# Minibinder design against a Lactobacillaceae Holliday junction resolvase

Target, Holliday junction resolvase: MFSFDIEPLAQARPRIAPRPYPHIYDPNNVKKYKEELHSLAVQKMKESGLKLFDGALFIKISFYRPIQKSVSKKEHARRSIGHVLPVKKPDLDNYIKSTLDALNGAIWTDDAIIVDMFTRKRYSEQPRIDVEVLEIG

Starting minibinder: MSLYEYYENVMQAIFDAYKAIVNGASSAELDAQVRIVRRALRAFRRRARRDGTEEARRLLRGAERKYRALMRNVRRAQ

Computed backbone of the complex, before any changes:
């Protein structure tokens, strides 16, 4: 069980640069998010004495996004106890995409070895990303 | 409880059963985990049938496939 004290950030559309050669790149906020999450994951693996997972994986990911300050006190309270689900952008698949990319080489060798996954997005007063990894083969 | 919440309960139960396998749980504990999975899956089947949408059918087919895969692994571990 890993818990990363970082606000989830969804993958944004990559940009295209023609120079020095044609290539694609992430917007700066996405790049910084991936670098920060990768670094947090490397540190937690080191503290736990774990080596990169390289077998078949079943993972669980929970994305806890912040509660918007613009909502009423009543709505804020309902969100904080899990009675309201985040049904607007960012989409769950974009949270997955940026986060799996960030965790490659930090927790597992390559996300190609993930054979099963379930994920969720939720509101929380403590924005974070929770990851559980089972090496099943 | 929404269609999605029922689906998540199935997925959580399946994940917990795999966790028991990975941790070397006894046959009795695996049987208990399978009962939890079956209970969650029965409830989800009822909810998905009541919903009747293509989305509900797609989720149910996915859950059934994962349950069958789990059962192969449970039998192998026993």
């Amino acid at each position: 069980m890993f818990s990363f004290d970082i606000e989830p950030l969804a993958q944004a559309r990559p940009r295209i640069a023609p120079r020095p050669y044609p290539h694609i790149y992430d917007p700066n906020n996405v790049k910084k998010y991936k670098e920060e999450l990768h670094s947090l994951a490397v540190q937690k693996m080191k503290e736990s004495g774990l080596k990169l997972f390289d077998g078949a994986l079943f993972i669980k990911i929970s994305f806890y996004r912040p509660i918007q300050k613009s909502v009423s006190k009543k709505e804020h309270a309902r969100r904080s106890i899990g009675h309201v689900l985040p049904v607007k952008k960012p989409d769950l698949d974009n949270y997955i995409k940026s986060t799996l990319d960030a965790l490659n080489g930090a927790i597992w060798t390559d996300d190609a070895i993930i054979v099963d996954m379930f994920t969720r997005k939720r509101y929380s007063e403590q924005p974070r990303i929770d990851v559980e990894v089972l090496e099943i083969g | 409880m929404s269609l999605y919440e029922y689906y998540e309960n199935v997925m959580q139960a399946i994940f917990d059963a795999y966790k028991a396998i990975v941790n070397g749980a006894s046959s009795a504990e695996l049987d208990a985990q399978v009962r939890i999975v079956r209970r969650a899956l029965r409830a989800f089947r009822r909810r998905a049938r009541r919903d009747g949408t293509e989305e509900a059918r797609r989720l149910l087919r996915g859950a059934e496939r994962k349950y069958r895969a789990l059962m192969r692994n449970v039998r192998r571990a026993q």

All structures and binding effects described here were computed, not measured.

## The first helix and its surroundings

The first step made the change M11I in the starting design, which served as the initial baseline. Met11, in the binder's helix 1, rested against the target's Phe118. The change was predicted to destabilize the complex and was dropped. Ile11 still met Phe118, but the binder's Phe15 lost contact with the target's Ile59. A stiff, β-branched side chain may have fitted less well than flexible methionine.

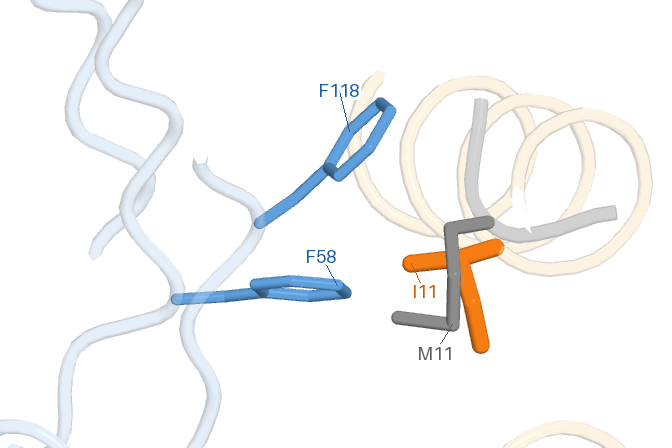
M11I beside the target's Phe58 and Phe118, with the old side chain in gray, the new one in orange and target residues in blue. Each close-up shows one of several predicted models, with close polar atoms joined by dashes; a bond that most other predictions lack is treated as absent in the text.

E8D/K66N altered Glu8 in helix 1, which formed salt bridges with the target's Arg120 and Arg122, and Lys66 in helix 3, which paired with the target's Asp116. Predicted affinity fell, and the baseline stood. Asp8 still paired with both arginines, while Asn66 only grazed the target's Phe118. The binder also shifted, bringing its Ser2 to the target's Gly82 and His83 and its Tyr4 to Leu85, and drawing its Phe15 off the target's Leu134. Losing the Asp116 pairing was a plausible cause, though the shorter acid could have contributed.

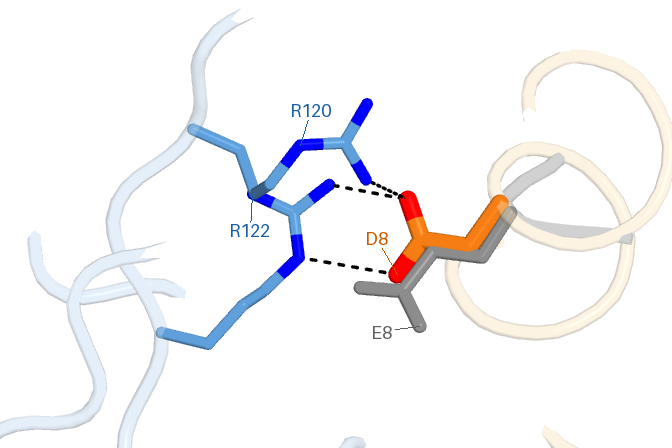
E8D with the target's Arg120 and Arg122, the old binder superimposed on the new pose.

A32R replaced an alanine in helix 2 that had no lasting contact with the target. Predicted affinity was essentially unchanged, and Ala32 stayed. Arg32 did not engage the target either, which probably explained the indifference, although the binder's Met11 and Ile14 picked up contact with the target's Phe58.

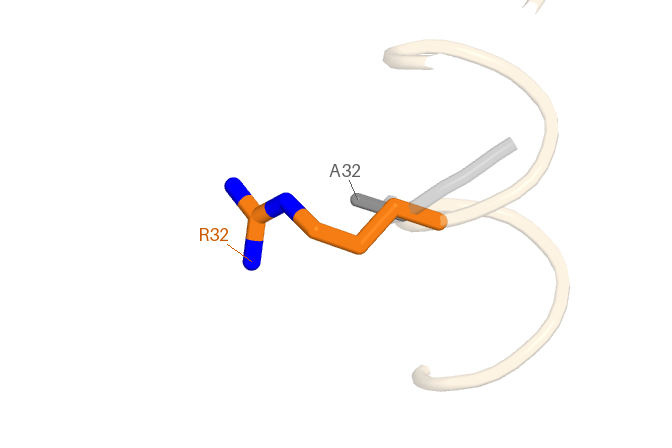
A32R, with no target residue near enough to be shown.

Y4Q replaced a tyrosine near the start of helix 1 that brushed the target's Thr119 and Arg122. The result was a predicted gain, and Gln4 entered the baseline. The glutamine made no stable contact, and the binder's Glu8 lost its salt bridge to the target's Arg120, so the contacts did not explain the improvement.

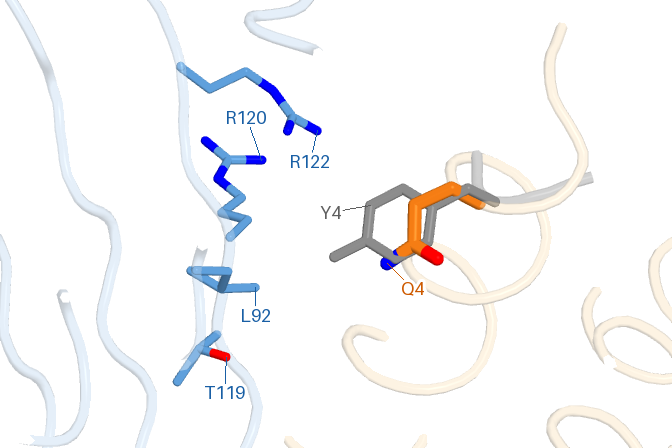
Y4Q near the target's Leu92, Thr119, Arg120 and Arg122.

I14V shortened a helix 1 side chain that lay against the target's Phe58. By the model, the variant was about as likely to bind as the baseline, and it was not adopted. Val14 still reached Phe58, suggesting that isoleucine's extra carbon added little.

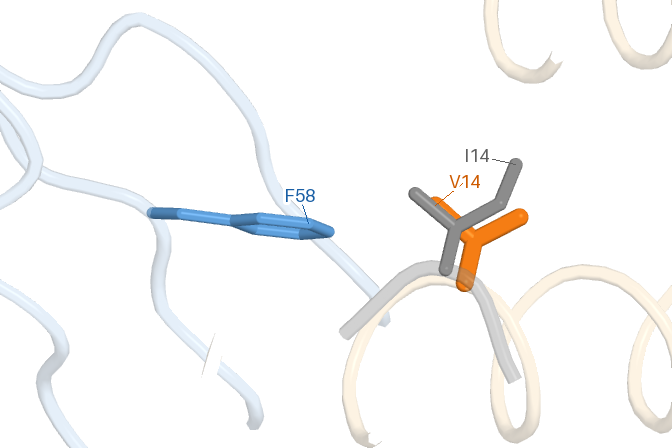
I14V next to the target's Phe58.

E8Y/K19M removed two charges from helix 1. Glu8 touched the target's Phe118 and paired with its Arg122, while Lys19 paired with the target's Glu132 and lay along its Leu134. The step brought a predicted loss and was discarded. Tyr8 leaned on Phe118 and the target's Arg120, hydrogen bonding to the latter, but Met19 only skimmed Glu132 and Leu134. The binder's Phe15 and Lys66 gained packing against Phe118 and the target's Asp116, respectively. The added packing apparently could not replace the salt bridges, though neither change was tested alone.

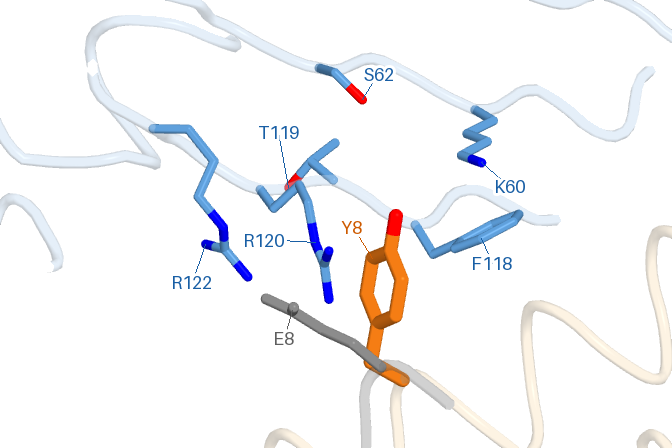
E8Y among the target's Lys60, Phe118, Arg120 and Arg122.

L59K put a charge on helix 3, where Leu59 made no persistent contact with the target. It was predicted to stabilize the complex and joined Y4Q in the baseline. Lys59 also stayed clear of the target, leaving no explanation at the interface. An effect on the binder's own fold or surface charge was possible.

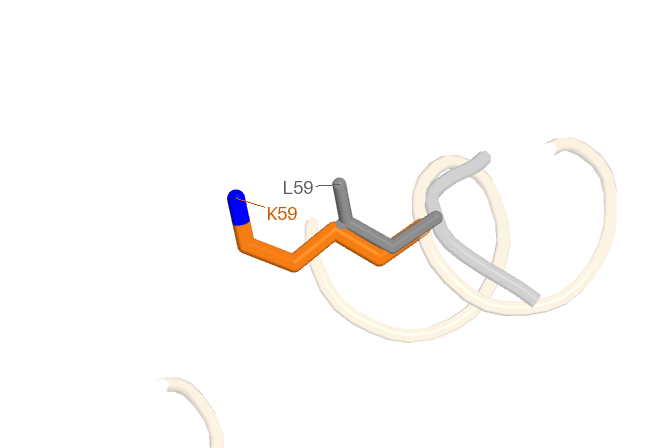
L59K, with no target residue within drawing distance.

## The face against the target's Phe118, Phe58 and Leu134

M11F placed an aromatic ring where the binder's Met11 met Phe118, on a strand of the target. Predicted affinity fell sharply, and methionine was retained. Phe11 touched the same partner, so the contacts alone did not account for the drop. A broad, rigid ring may have been hard to accommodate between helix and strand.

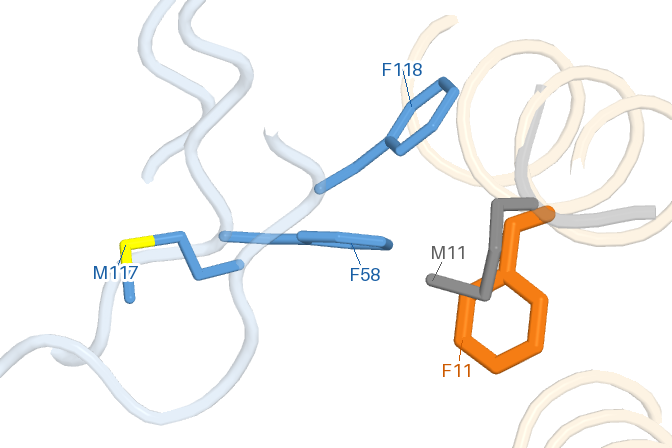
M11F with the target's Phe58, Met117 and Phe118.

M11Y tried a hydroxyl-bearing ring in place of the same methionine against Phe118. This variant was much less likely to bind, by the model, and was set aside. Tyr11 kept the contact, and new packing appeared between the binder's Glu5 and the target's Leu85, and between the binder's Lys66 and the target's Asp116. Isoleucine, phenylalanine and tyrosine had all reached Phe118, so methionine's slender, adaptable shape probably mattered more than contact as such.

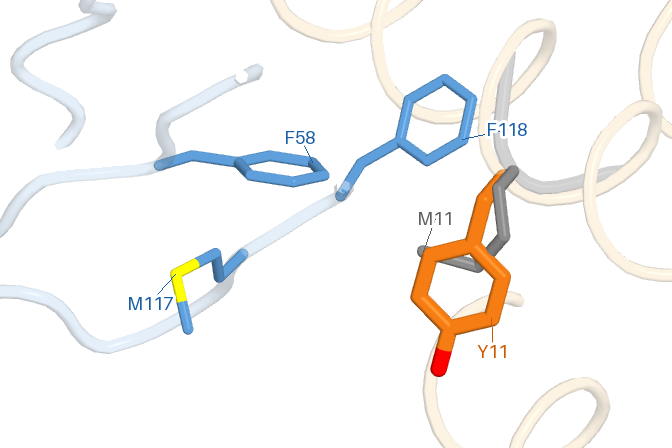
M11Y with the target's Phe58, Met117 and Phe118.

Y18F took the hydroxyl off a helix 1 ring that sat against the target's Phe58 and Ile136. The prediction hardly moved, and Tyr18 remained. Phe18 held both contacts, although the binder's Val22 slipped away from Ile136. The ring, more than its hydroxyl, seemed to do the work on this nonpolar patch.

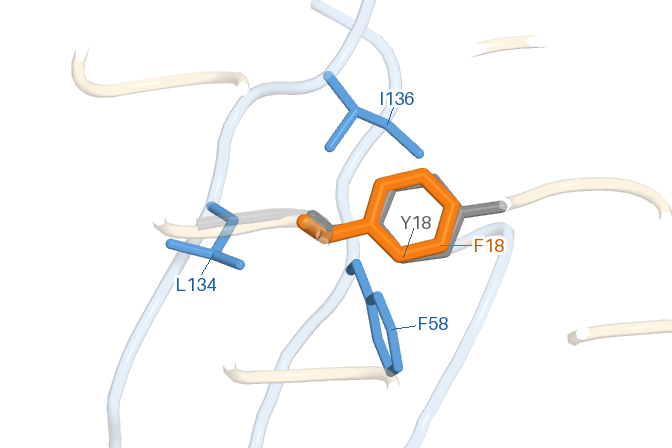
Y18F beside the target's Phe58, Leu134 and Ile136.

F15I changed the middle of helix 1, where Phe15 nestled among the target's Phe58, Ile59, Lys60, Glu132 and Leu134. A large predicted loss followed, and the change was rejected. The variant could not be placed reliably on the target, so its contacts were unknown. Isoleucine is hydrophobic too, but likely lacked the reach and flat surface needed to span this site.

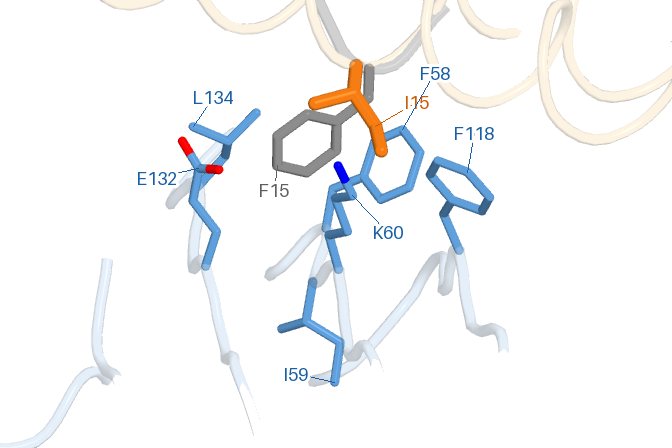
F15I overlaid on the earlier design's pose, among the target's Phe58, Ile59, Lys60, Glu132 and Leu134.

F15Q/Y18E made polar both that phenylalanine and the tyrosine lying on the target's Phe58 and Ile136. The pair was predicted to destabilize the complex severely and was not kept. Again no trustworthy binding arrangement emerged. Burying an amide and an acid against nonpolar side chains would probably be costly, but since a change at position 15 alone could have this effect, the share due to Glu18 was unclear.

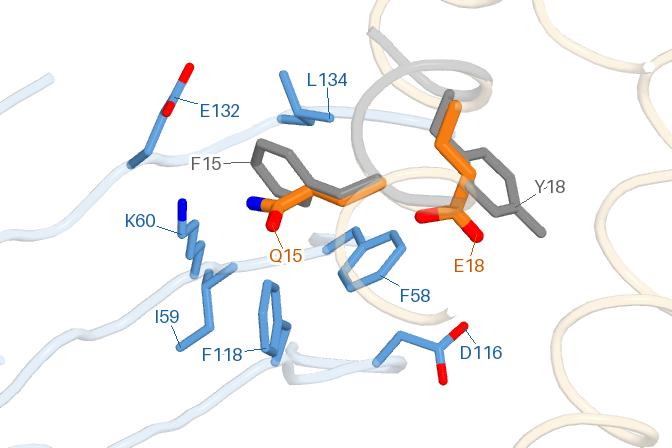
F15Q/Y18E overlaid on the earlier design's pose, near target residues including Phe58, Lys60, Phe118 and Leu134.

K19L exchanged the lysine that paired with the target's Glu132 and lay along its Leu134. Predicted affinity dropped steeply, so Lys19 stayed. Leu19 preserved the Leu134 contact but could form no salt bridge, and the binder's Val22 came off the target's Ile136. Lysine appeared to suit this spot by offering both a hydrocarbon stem for the leucine and a charged tip for the glutamate.

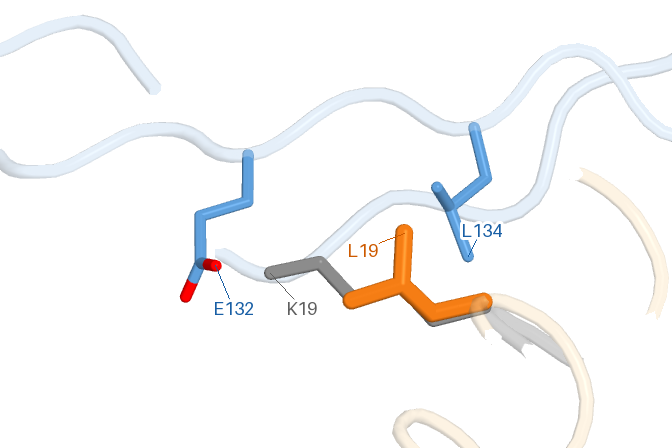
K19L with the target's Glu132 and Leu134.

## The target's Leu85 loop and the neighboring strands

E5L/L70A changed Glu5 in helix 1 and Leu70 in helix 3, neither of which consistently touched the target. Predicted affinity rose, and both changes were carried forward. Leu5 settled against Leu85 in a target loop, while Ala70 remained out of contact. The new hydrophobic pairing may have extended the interface, but its effect could not be separated from that of L70A.

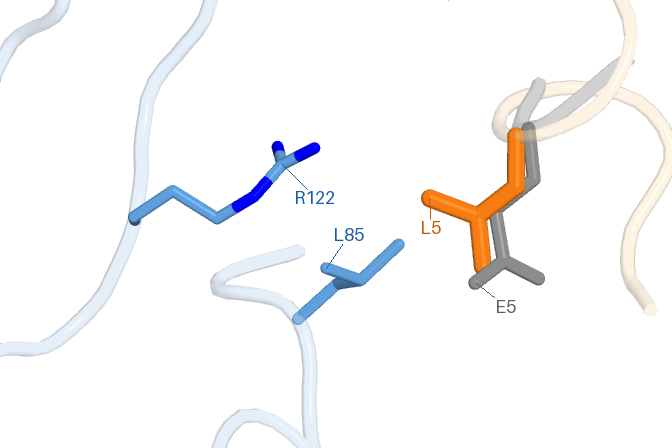
E5L near the target's Leu85 and Arg122.

M11F was then tried on the updated baseline, where Met11 still rested on the target's Phe118. The predicted loss was large, and the baseline held. Phe11 touched Phe118, and the binder's Lys66 added packing against the target's Asp116. Seeing this outcome in two backgrounds strengthened the inference that a ring fitted poorly here.

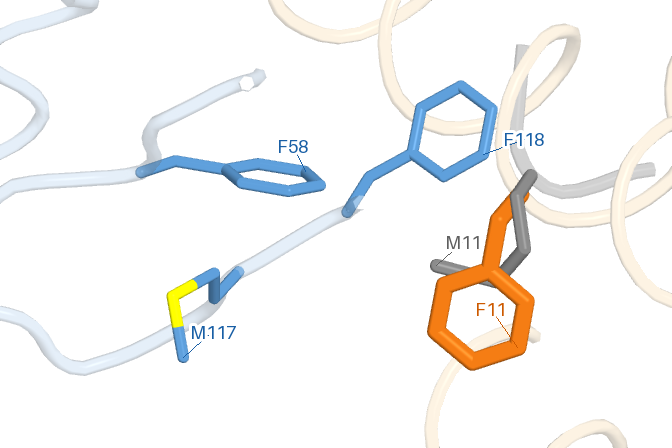
M11F in the updated baseline, with the target's Phe58, Met117 and Phe118.

L5Y/E8Y substituted tyrosines for Leu5, which touched the target's Leu85, and Glu8, which touched its Phe118 and paired with its Arg122. The model rated this variant less likely to bind, and neither change was kept. Tyr5 found no regular partner, and Tyr8 lay against the target's Phe118 and Arg120. The binder's Met11 and Phe15 gained contact with the target's Phe58 and Phe118, respectively. Giving up the loop contact, the salt bridge or both probably outweighed these additions.

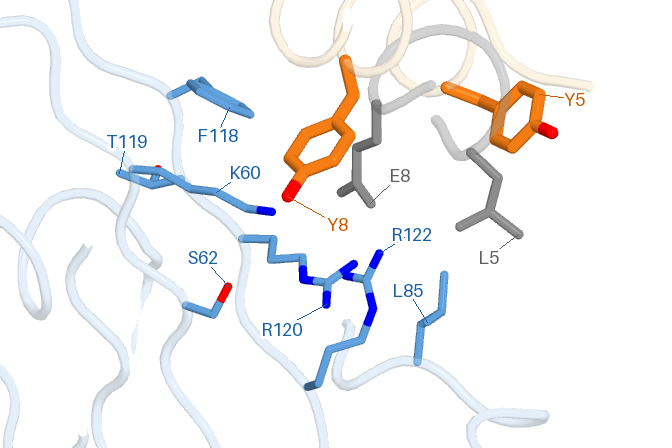
L5Y/E8Y near the target's Leu85, Phe118, Arg120 and Arg122.

K19F/V22I altered the far end of helix 1, where Lys19 engaged the target's Glu132 and Leu134, and Val22 lightly touched its Leu134, Glu135 and Ile136. The step was predicted to destabilize the complex greatly and was discarded. Phe19 stayed on Leu134, and Ile22 made fuller contact with Leu134 and Ile136. Elsewhere, the binder's Met11 reached the target's Phe58, and the target's Phe118 gained the binder's Phe15 as a partner while losing Glu8. As with K19L, the missing salt bridge to Glu132 was the likeliest cause, though V22I was not tested alone.

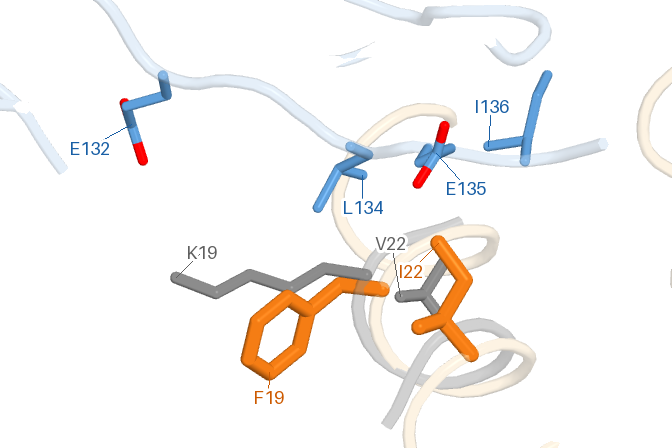
K19F/V22I with the target's Glu132, Leu134, Glu135 and Ile136.

K66P replaced the helix 3 lysine that paired with the target's Asp116. Predicted affinity fell a long way, and Lys66 was retained. Pro66 made only glancing contact with Asp116. Besides removing the charge, as asparagine had, proline lacks the backbone amide hydrogen that a helix relies on and may have distorted helix 3.

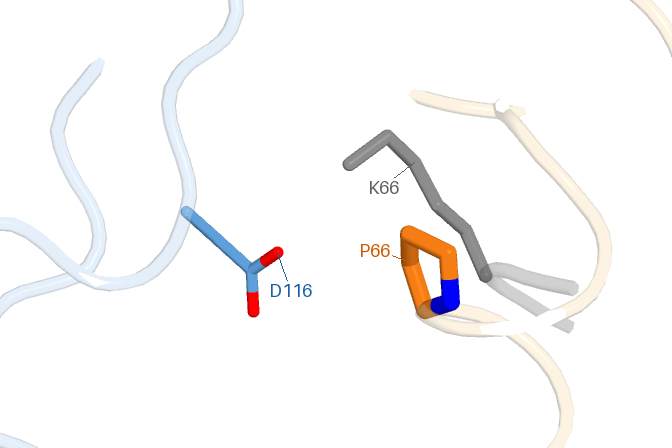
K66P beside the target's Asp116.

## The whole interface

The best design carried Y4Q/E5L/L59K/L70A. By the model, it was far more likely to bind than the starting design, and its interface was predicted with confidence. Of the new residues, only Leu5 made steady contact with the target.

Final minibinder: MSLQLYYENVMQAIFDAYKAIVNGASSAELDAQVRIVRRALRAFRRRARRDGTEEARRKLRGAERKYRAAMRNVRRAQ

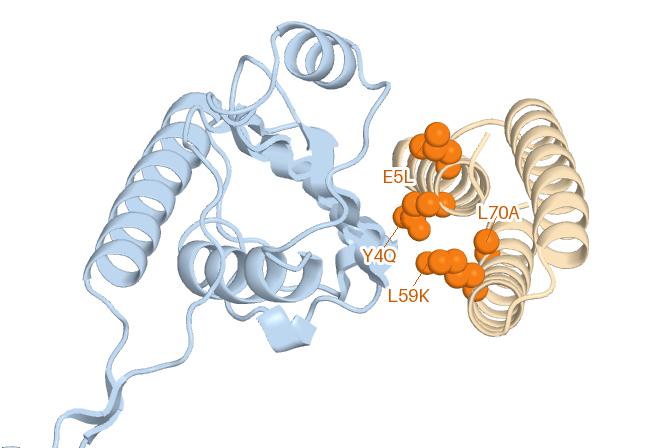
The final complex, with the target in pale blue, the binder in pale orange and side chains that differ from the start as orange spheres.

The predictions favored a helix laying a nonpolar face across the target's strands. Its core was an aromatic Phe15 among the target's Phe58, Lys60 and Leu134, together with a flexible Met11 on the target's Phe118. Binder position 14 accepted isoleucine or valine, and position 18 tyrosine or phenylalanine. The binder's Gln12 hydrogen bonded to the target's Lys60 and touched Phe118, but was never varied. Leucine at binder position 5 appeared to suit the target's Leu85 loop, although it was only ever changed alongside another residue.

Around that core, the predictions favored complementary charges: binder Lys19 for target Glu132, binder Lys66 for target Asp116 and, on the weaker evidence of paired changes, binder Glu8 for target Arg122. They argued against β-branched or aromatic side chains at position 11, smaller or polar ones at position 15, proline at position 66, and trading these salt bridges for extra hydrophobic contact.